Changing an antibody Fv against a DUF551 domain-containing protein

Target, a DUF551 domain-containing protein from a marine sediment metagenome: MNECKWISADHLPPNVDYGWSDRVLICQFKPGDLHPMLLLASYNFPSGEWRSAMGIIENVTHWQPLPDYPREEGR

Starting Fv, numbered sequentially along each chain: VH: EVQLVESGGGLVQPGRSLKLSCLASGSTLDIASEKWIRQAPGKGLEWVASIYKSGGSTYYADTVKGRFTISRDNARNTLYLQMTSLRSEDTALYYCAALEASPEGIPKQFWGPGTVVTVSS VL: EIVLTQSPTTMAASPGEKVTLNCLASSSIFDITWYQQKSGASPKLWIYGTSILVSGVPNRFSGSGSGTSYSLAISSMEAEDVATYYCLHFDISRRLTFGAGTKLELK

Predicted complex (target, then binder):
Amino acid sequence: MNECKWISADHLPPNVDYGWSDRVLICQFKPGDLHPMLLLASYNFPSGEWRSAMGIIENVTHWQPLPDYPREEGR
Amino acid sequence: EVQLVESGGGLVQPGRSLKLSCLASGSTLDIASEKWIRQAPGKGLEWVASIYKSGGSTYYADTVKGRFTISRDNARNTLYLQMTSLRSEDTALYYCAALEASPEGIPKQFWGPGTVVTVSS
Amino acid sequence: EIVLTQSPTTMAASPGEKVTLNCLASSSIFDITWYQQKSGASPKLWIYGTSILVSGVPNRFSGSGSGTSYSLAISSMEAEDVATYYCLHFDISRRLTFGAGTKLELK
């Protein structure tokens, strides 16, 4: 069952600190791609750019919130 | 408007534990992230730990990782910092800070006045 | 990890003087944040995104820079600007790094 809903990049994730959005899963479709690249990214409101650990990410079409990851209490 | 008040600081011996609290009060709060930031006497600011609403993720400075735990009790609207294995270099004024969520991307931060932790023999 | 080096450590300026505070990053970073802290008070967010003034910050303040070199400038020093200024780096890693601060005094 697909439980995740993609949100168009026309709608941005909310700011969480210093002008950076929440860290989200993004969908990148470059011109001509049959399948997207999926990666973690955050939107920087001052620059208007999506960024990953690797730098600027272009052609972001959609995003979705990250799921809760397994965590132990008090970790 | 949002107000933050830290508590739980004090004088403790090295190797002991202490739990700091930060109570948030005011109108409806939509807090995106919360942080502990400390300042040793006569020194600069040092980040200690962060907690984010989304996913409940936590992040720690290398100097405290494994010894300190940041957590939140949403029912009490309170942020915590559980500190263990305290060292003299943990002596500082501990601030809590919170950022209100903003779809416009404008950061809106609130800081408490801080609570003093002194680790000394 | 990113280390921020602020210079000078202390600076004094007369009223009306132009002030420039520097922040050097150990490797290229995307943007910088500045805090103002007055003696006895909690820090205040002052500039974010390198150059965007927080609401209520006087227009005599400006921020600039790119790569490894960033600065905060005051076009005309006023007594109320006496404070310690910290640069801060934050990005997608969600780690924060503060510089050691520059103490700005009135001459």
């Amino acid at each position: 069952m697909n439980e995740c809903k993609w949100i168009s990049a026309d709608h941005l994730p909310p700011n969480v600190d210093y002008g950076w959005s929440d860290r989200v899963l993004i969908c990148q479709f470059k011109p001509g791609d049959l399948h997207p690249m999926l990666l973690l990214a955050s939107y920087n409101f001052p620059s208007g750019e999506w960024r990953s650990a690797m730098g600027i990410i272009e052609n972001v079409t959609h995003w979705q919130p990250l799921p809760d990851y397994p965590r132990e209490e008090g970790r | 408007e949002v107000q933050l008040v830290e508590s739980g600081g004090g004088l403790v011996q090295p190797g002991r534990s202490l739990k700091l609290s930060c109570l948030a009060s005011g109108s409806t709060l939509d807090i995106a992230s919360e942080k502990w930031i400390r300042q040793a006497p006569g020194k600069g600011l040092e980040w200690v730990a962060s907690i984010y609403k989304s996913g409940g993720s936590t992040y720690y400075a290398d100097t405290v990782k494994g010894r300190f735990t940041i957590s939140r009790d949403n029912a009490r609207n309170t942020l915590y910092l559980q500190m263990t294995s305290l060292r003299s270099e943990d002596t500082a004024l501990y601030y809590c800070a919170a950022l209100e969520a903003s779809p416009e991307g404008i950061p809106k931060q609130f800081w408490g006045p801080g609570t003093v932790v002194t680790v000394s023999s | 990890e990113i280390v921020l080096t602020q210079s000078p450590t202390t600076m004094a300026a007369s009223p009306g003087e132009k002030v420039t505070l520097n922040c050097l990053a150990s490797s290229s970073i995307f943007d910088i944040t500045w805090y103002q802290q007055k003696s006895g008070a909690s820090p205040k967010l002052w500039i974010y995104g390198t150059s965007i003034l927080v609401s209520g910050v006087p227009n005599r303040f400006s921020g600039s820079g790119s790569g490894t070199s960033y600065s905060l400038a005051i076009s005309s020093m006023e007594a109320e600007d006496v404070a310690t200024y910290y640069c801060l780096h934050f990005d997608i890693s969600r780690r924060l790094t503060f510089g050691a601060g520059t103490k700005l005094e009135l001459k």

All structures and outcomes here were computed, and none was confirmed by experiment.

Mutant 1. As a variant of the starting design, light-chain Ile92→Leu was predicted to be an about equally effective binder. In CDR-L3, isoleucine had packed against target Arg23, Ala41, Ser42 and Ser52, with a backbone hydrogen bond to Arg23. Leucine kept only Ser52 and reached Trp20 and Arg51 instead, while light-chain Asp91 lost its contact with Trp20. The two isomers apparently traded comparable contacts, and isoleucine stayed.

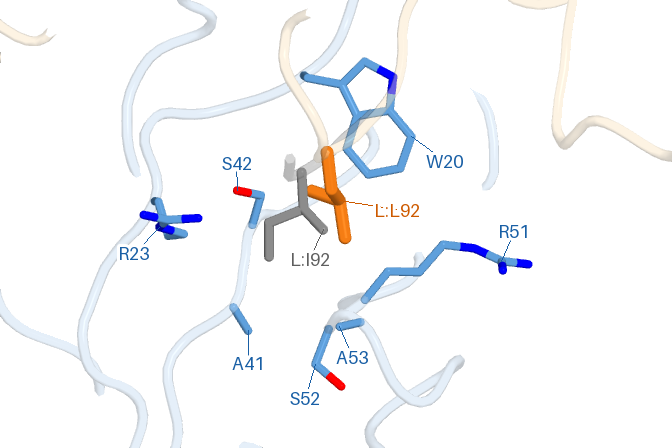
Light-chain Ile92→Leu near target Trp20, Arg23, Arg51 and Ser52, with the old side chain gray, the new one orange and target residues blue. In every panel, a dashed line is a polar contact in that particular model; the description keeps to bonds found in a majority of the models.

Mutant 2. With light-chain Tyr48→Gly, the modelled association seemed to deteriorate. This framework tyrosine had rested against target Gly19 and Pro46. The mutant could not be placed reliably on the target, so its contacts were unknown. Aromatic rings pack well against proline and exposed backbone, and removing the side chain probably took that support away. Tyrosine was kept.

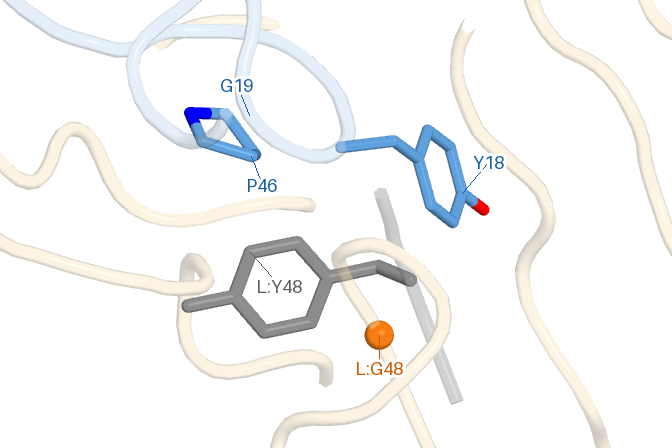
Light-chain Tyr48→Gly beside target Tyr18, Gly19 and Pro46.

Mutant 3. With heavy-chain Ala32→Phe + heavy-chain Ser54→Val + light-chain Phe90→Trp, the predictions suggested that the Fv may well bind less avidly. Ala32 had touched target Val16, Ser54 had hydrogen-bonded to Asp22, and Phe90 had packed against Asp17, Tyr18 and Trp20, with a backbone hydrogen bond to Trp20. No dependable complex emerged. Valine lacks serine's hydroxyl, and the larger rings may have crowded their sites, but no single change could be blamed. All three were dropped.

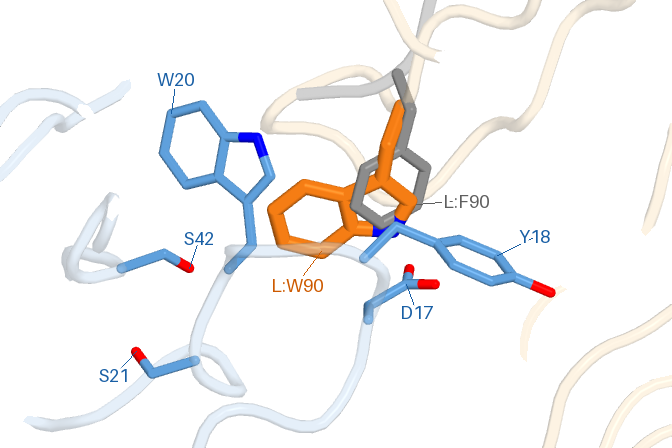
Light-chain Phe90→Trp near target Asp17, Tyr18 and Trp20.

Mutant 4. With heavy-chain Lys35→Asp + light-chain Thr33→Lys + light-chain Arg94→Tyr, the Fv likely ranked far below the best design so far in predicted binding. Lys35 and Arg94 had formed salt bridges with target Asp17 and Asp22, respectively, while Lys35 and Thr33 had packed against Tyr18. The mutant's binding geometry was unresolved. Reversing one positive charge and removing another opposite acidic residues plausibly hurt, though the lysine introduced near Tyr18 could also have contributed. The set was discarded.

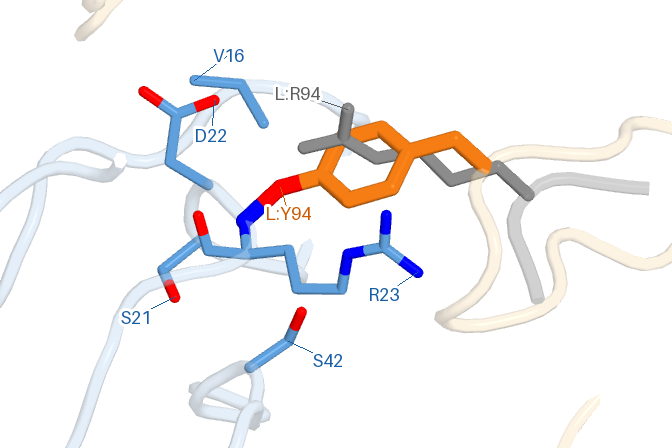
Light-chain Arg94→Tyr near target Ser21, Asp22 and Arg23.

Mutant 5. The variant carrying light-chain Ile52→Met was computed to be roughly neutral for binding. In CDR-L2, methionine packed against target Pro46 just as isoleucine had, although light-chain Asp91 lost contact with Trp20. Either nonpolar side chain seemed adequate beside the proline, and the starting design remained the best so far.

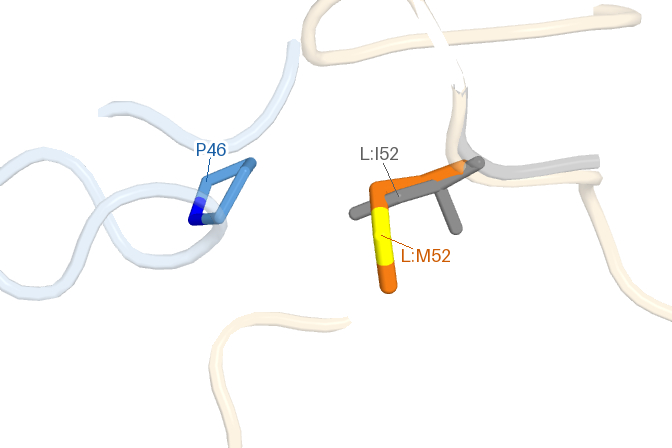
Light-chain Ile52→Met next to target Pro46.

Mutant 6. Introduced into the best design so far, heavy-chain Gly55→Arg tightened predicted binding. The CDR-H2 glycine had only grazed target Asp68, Tyr69 and Arg71. Arginine formed a salt bridge with Asp22 and lay against Leu66, Pro67 and Tyr69. Its long side chain offers both a packing surface and a charged tip, which probably outweighed the loss of contact between light-chain Thr33 and target Tyr18. The change was carried forward.

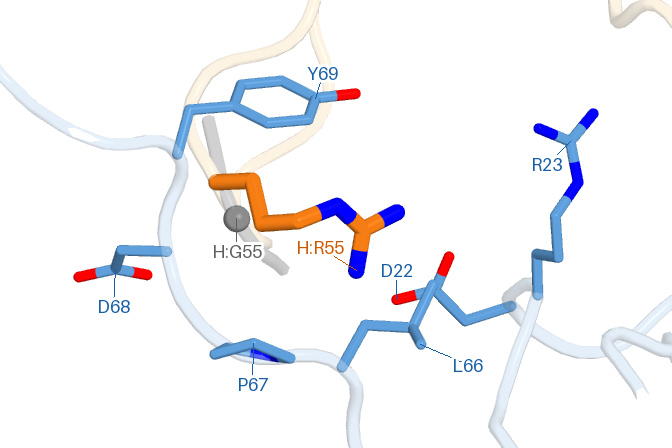
Heavy-chain Gly55→Arg among target Asp22, Leu66, Pro67 and Tyr69.

Mutant 7. As a variant of the best design so far, heavy-chain Ser102→Trp was predicted to be a much weaker binder. This CDR-H3 position kept its backbone-to-backbone hydrogen bond with target Asn15, and the new ring added packing on the same residue. However, heavy-chain Pro107 no longer packed against target Tyr18. The bulky indole may have shifted the loop, gaining a local contact at the cost of a more useful one. Serine was retained.

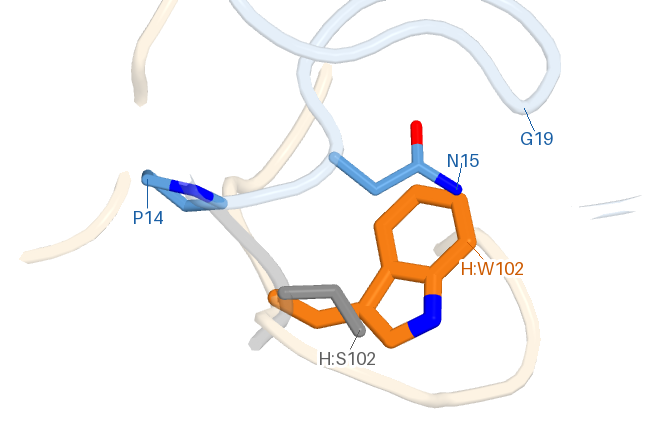
Heavy-chain Ser102→Trp near target Pro14, Asn15 and Gly19.

Mutant 8. With heavy-chain Ser102→Trp + Glu104→Tyr + Gly105→Gln, the modelled association seemed to deteriorate sharply. Trp102 preserved the backbone bond to target Asn15. Glu104 had brushed Phe45, and Gly105 had brushed Asn15, Gly19 and Phe45, but neither replacement made a lasting contact. Light-chain Thr33 regained target Tyr18, while heavy-chain Pro107 again lost it. Since tryptophan alone had produced a large drop, it could have accounted for this one, and the other changes did not rescue it. None was kept.

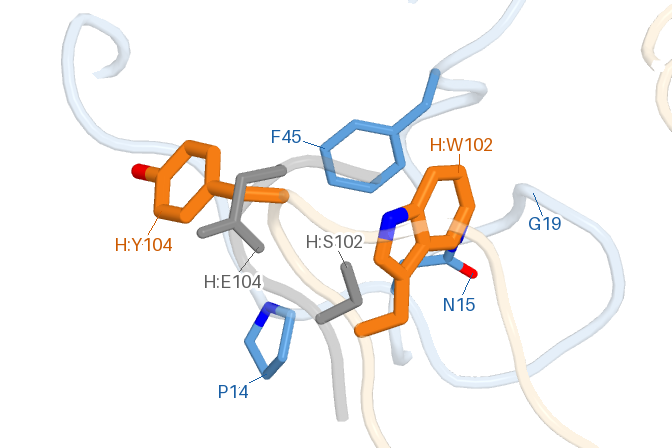
Heavy-chain Ser102→Trp + Glu104→Tyr near target Asn15 and Phe45.

Mutant 9. With heavy-chain Leu99→Tyr, the predictions suggested that the Fv may well bind more avidly. The CDR-H3 leucine had packed against target Asp17 and Tyr18. Tyrosine kept both contacts and added a hydrogen bond to Tyr18. Around that same target residue, light-chain Thr33 regained its packing and heavy-chain Lys35 lost its own. A ring bearing a hydroxyl probably suited this partly polar site better than a purely nonpolar side chain. Tyr99 joined Arg55 in the best design so far.

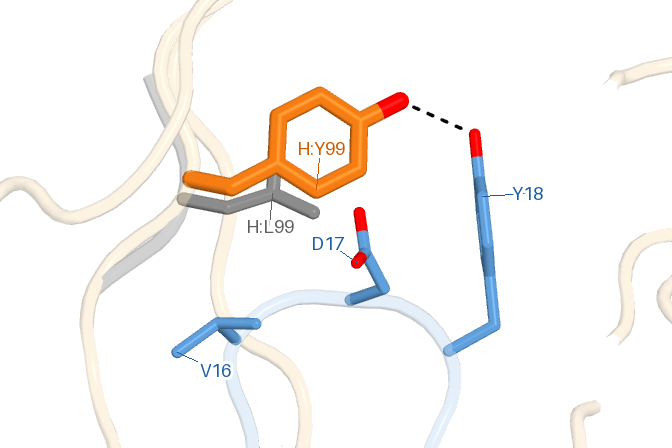
Heavy-chain Leu99→Tyr beside target Val16, Asp17 and Tyr18.

Mutant 10. With heavy-chain Lys35→Arg + heavy-chain Arg55→Ile + light-chain Asp31→Trp, the Fv likely ranked well below the best design so far in computed binding. Lys35 had paired with target Asp17, Arg55 had paired with Asp22 while covering Leu66, Pro67 and Tyr69, and Asp31 had lightly touched Trp20 and Asn44. The prediction gave no trustworthy arrangement for the mutant. Isoleucine could not supply Arg55's salt bridge, a plausible cost, but the other changes may also have interfered. The set was rejected.

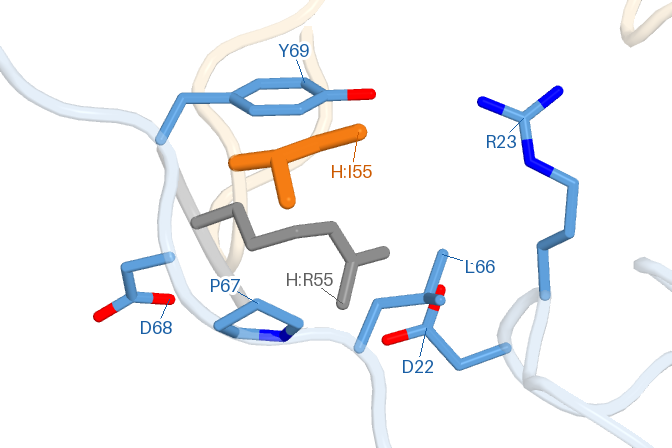
Heavy-chain Arg55→Ile near target Asp22, Leu66, Pro67 and Tyr69.

Mutant 11. The variant carrying light-chain Tyr48→Ser was computed to be strongly destabilizing for binding. Tyrosine had packed against target Pro46, whereas serine merely skimmed Tyr18. In the heavy chain, Tyr52 lost target Val16, Tyr99 lost Asp17 and Pro107 lost Tyr18, while Gly105 and Pro107 picked up contacts with Asn15. Together with the earlier glycine mutant, this suggested that the large ring helped seat the whole interface and that a hydroxyl alone was no substitute. Tyr48 stayed.

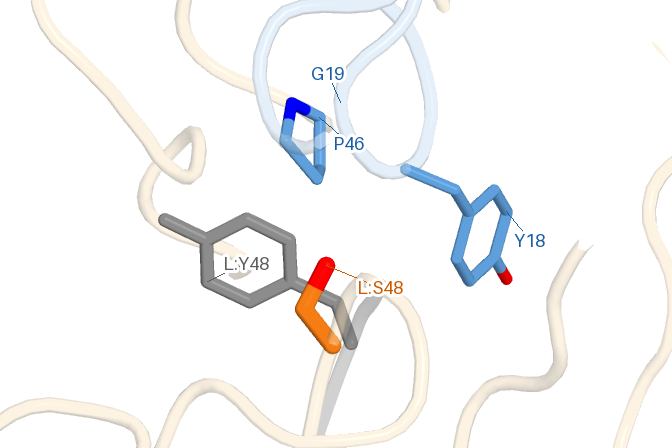
Light-chain Tyr48→Ser beside target Tyr18, Gly19 and Pro46.

Mutant 12. Introduced together into the best design so far, light-chain Ile32→Met + Ile52→Val + Ser93→Asp tightened predicted binding. Position 32 made no consistent target contact before or after, and Val52 touched target Pro46 more lightly than isoleucine had. In CDR-L3, Asp93 turned serine's glancing contact with Arg23 into a salt bridge. Light-chain Tyr48 also gained packing on target Tyr18 and Gly19, while light-chain Ile92 lost Ala41 and heavy-chain Ser33 lost its hydrogen bond to the Val16 backbone. The new charge pair was an attractive explanation, but no mutant isolated it. All three changes were carried forward.

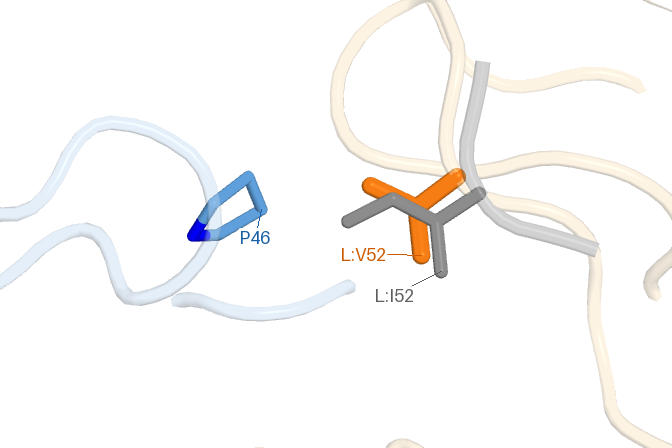
Light-chain Ile52→Val next to target Pro46.

Mutant 13. As a variant of the best design so far, heavy-chain Ser33→Gly + Tyr99→Gly + Gly105→Phe was predicted to be a far weaker binder. Ser33 had made slight contact with target Val16 and Asp17, as had Gly105 with Asn15, Gly19 and Phe45. Tyr99 had packed against Asp17 and Tyr18 and hydrogen-bonded to the latter. The mutant had no reliable modelled position. Removing Tyr99's ring probably left a gap, although altered loop flexibility or the bulk of Phe105 could also have mattered. The changes were dropped.

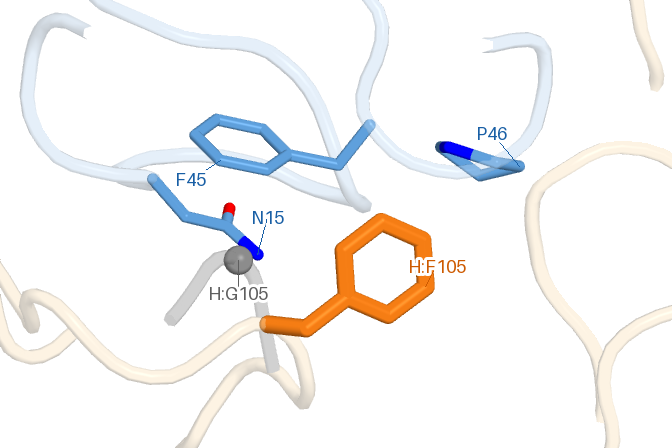
Heavy-chain Gly105→Phe near target Asn15, Phe45 and Pro46.

Mutant 14. With heavy-chain Lys35→Arg alone, the modelled association seemed to deteriorate. Arginine preserved this CDR-H1 position's salt bridge with target Asp17, and heavy-chain Ser33 recovered its bond to the Val16 backbone, but heavy-chain Tyr99 stopped packing against Asp17. These contacts did not clearly explain the decline. The broader guanidinium group may have fitted less well, so charge alone seemed insufficient. Lysine was kept.

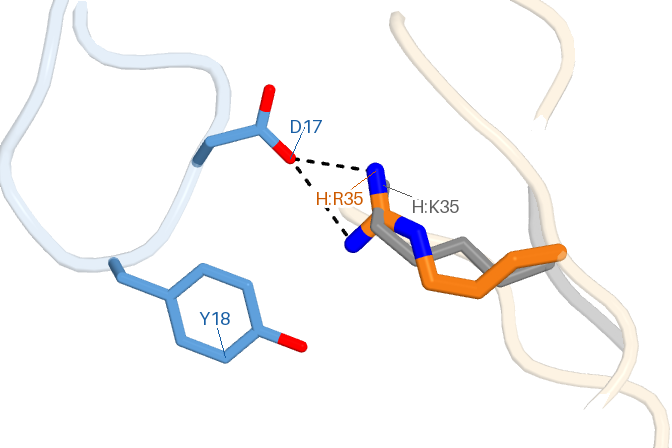
Heavy-chain Lys35→Arg beside target Asp17 and Tyr18.

Mutant 15. With heavy-chain Ser33→Ala + Gly105→Met + Ile106→Val, the predictions suggested that the Fv may well bind far less avidly. Like their predecessors, Ala33 only grazed target Val16 and Asp17, and Val106 only grazed Asn15. Met105 replaced glycine's faint contacts with a backbone hydrogen bond to Asn15. Heavy-chain Pro107 shifted from target Tyr18 to Asn15, and light-chain Asp93 lost its salt bridge with Arg23. A rearranged CDR-H3 may have disturbed the wider fit, though the responsible change was not identified. None was adopted.

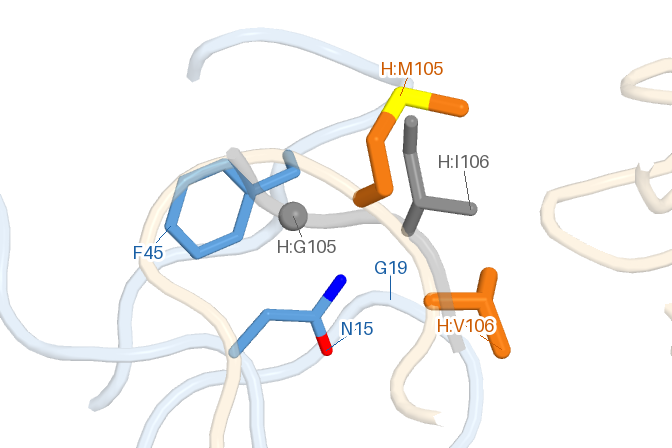
Heavy-chain Gly105→Met + Ile106→Val near target Asn15, Gly19 and Phe45.

The best design overall was mutant 12, which combined heavy-chain Gly55→Arg + Leu99→Tyr with light-chain Ile32→Met + Ile52→Val + Ser93→Asp. Its predicted binding was far better than that of the starting design, and its modelled interface was moderately confident.

Final sequence: VH: EVQLVESGGGLVQPGRSLKLSCLASGSTLDIASEKWIRQAPGKGLEWVASIYKSRGSTYYADTVKGRFTISRDNARNTLYLQMTSLRSEDTALYYCAAYEASPEGIPKQFWGPGTVVTVSS VL: EIVLTQSPTTMAASPGEKVTLNCLASSSIFDMTWYQQKSGASPKLWIYGTSVLVSGVPNRFSGSGSGTSYSLAISSMEAEDVATYYCLHFDIDRRLTFGAGTKLELK

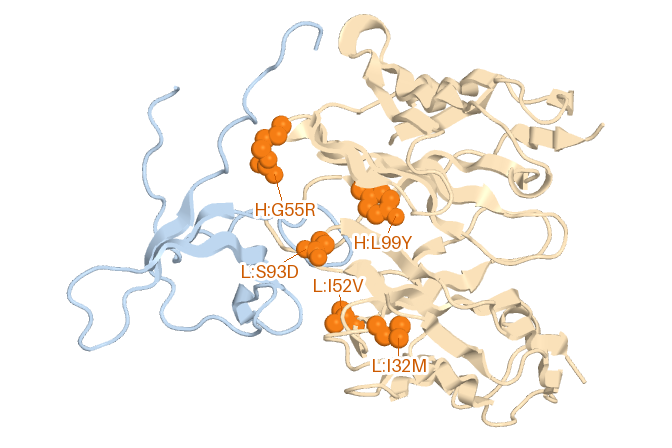
The whole final complex, with the target pale blue, the binder pale orange and side chains that differ from the start shown as orange spheres.

For this target, the predictions favored enclosing Tyr18 with aromatic and nonpolar side chains: heavy-chain Tyr99 and Pro107, and light-chain Tyr35, Leu45, Tyr48, Leu88, Phe90 and Leu96. Both Tyr99 and Tyr35 added hydrogen bonds to it, while Tyr48 also covered target Gly19 and Pro46. Light-chain Phe30 and Phe90 packed against target Trp20.

Around this core, the predictions favored complementary charges: lysine at heavy-chain 35 for target Asp17, and arginine at heavy-chain 55 and light-chain 94 for Asp22. Aspartate at light-chain 93 paired with target Arg23, although its separate benefit was untested. Light-chain 52 and 92 tolerated the similar nonpolar residues tried.

The changes to avoid, according to the predictions, were small residues at light-chain 48, arginine at heavy-chain 35 and tryptophan at heavy-chain 102. Replacing heavy-chain Gly105 also fared poorly, though only ever alongside other changes. Every mutant seen to lose the packing of heavy-chain Pro107 on target Tyr18 was predicted to bind far worse, even when it gained contacts with target Asn15.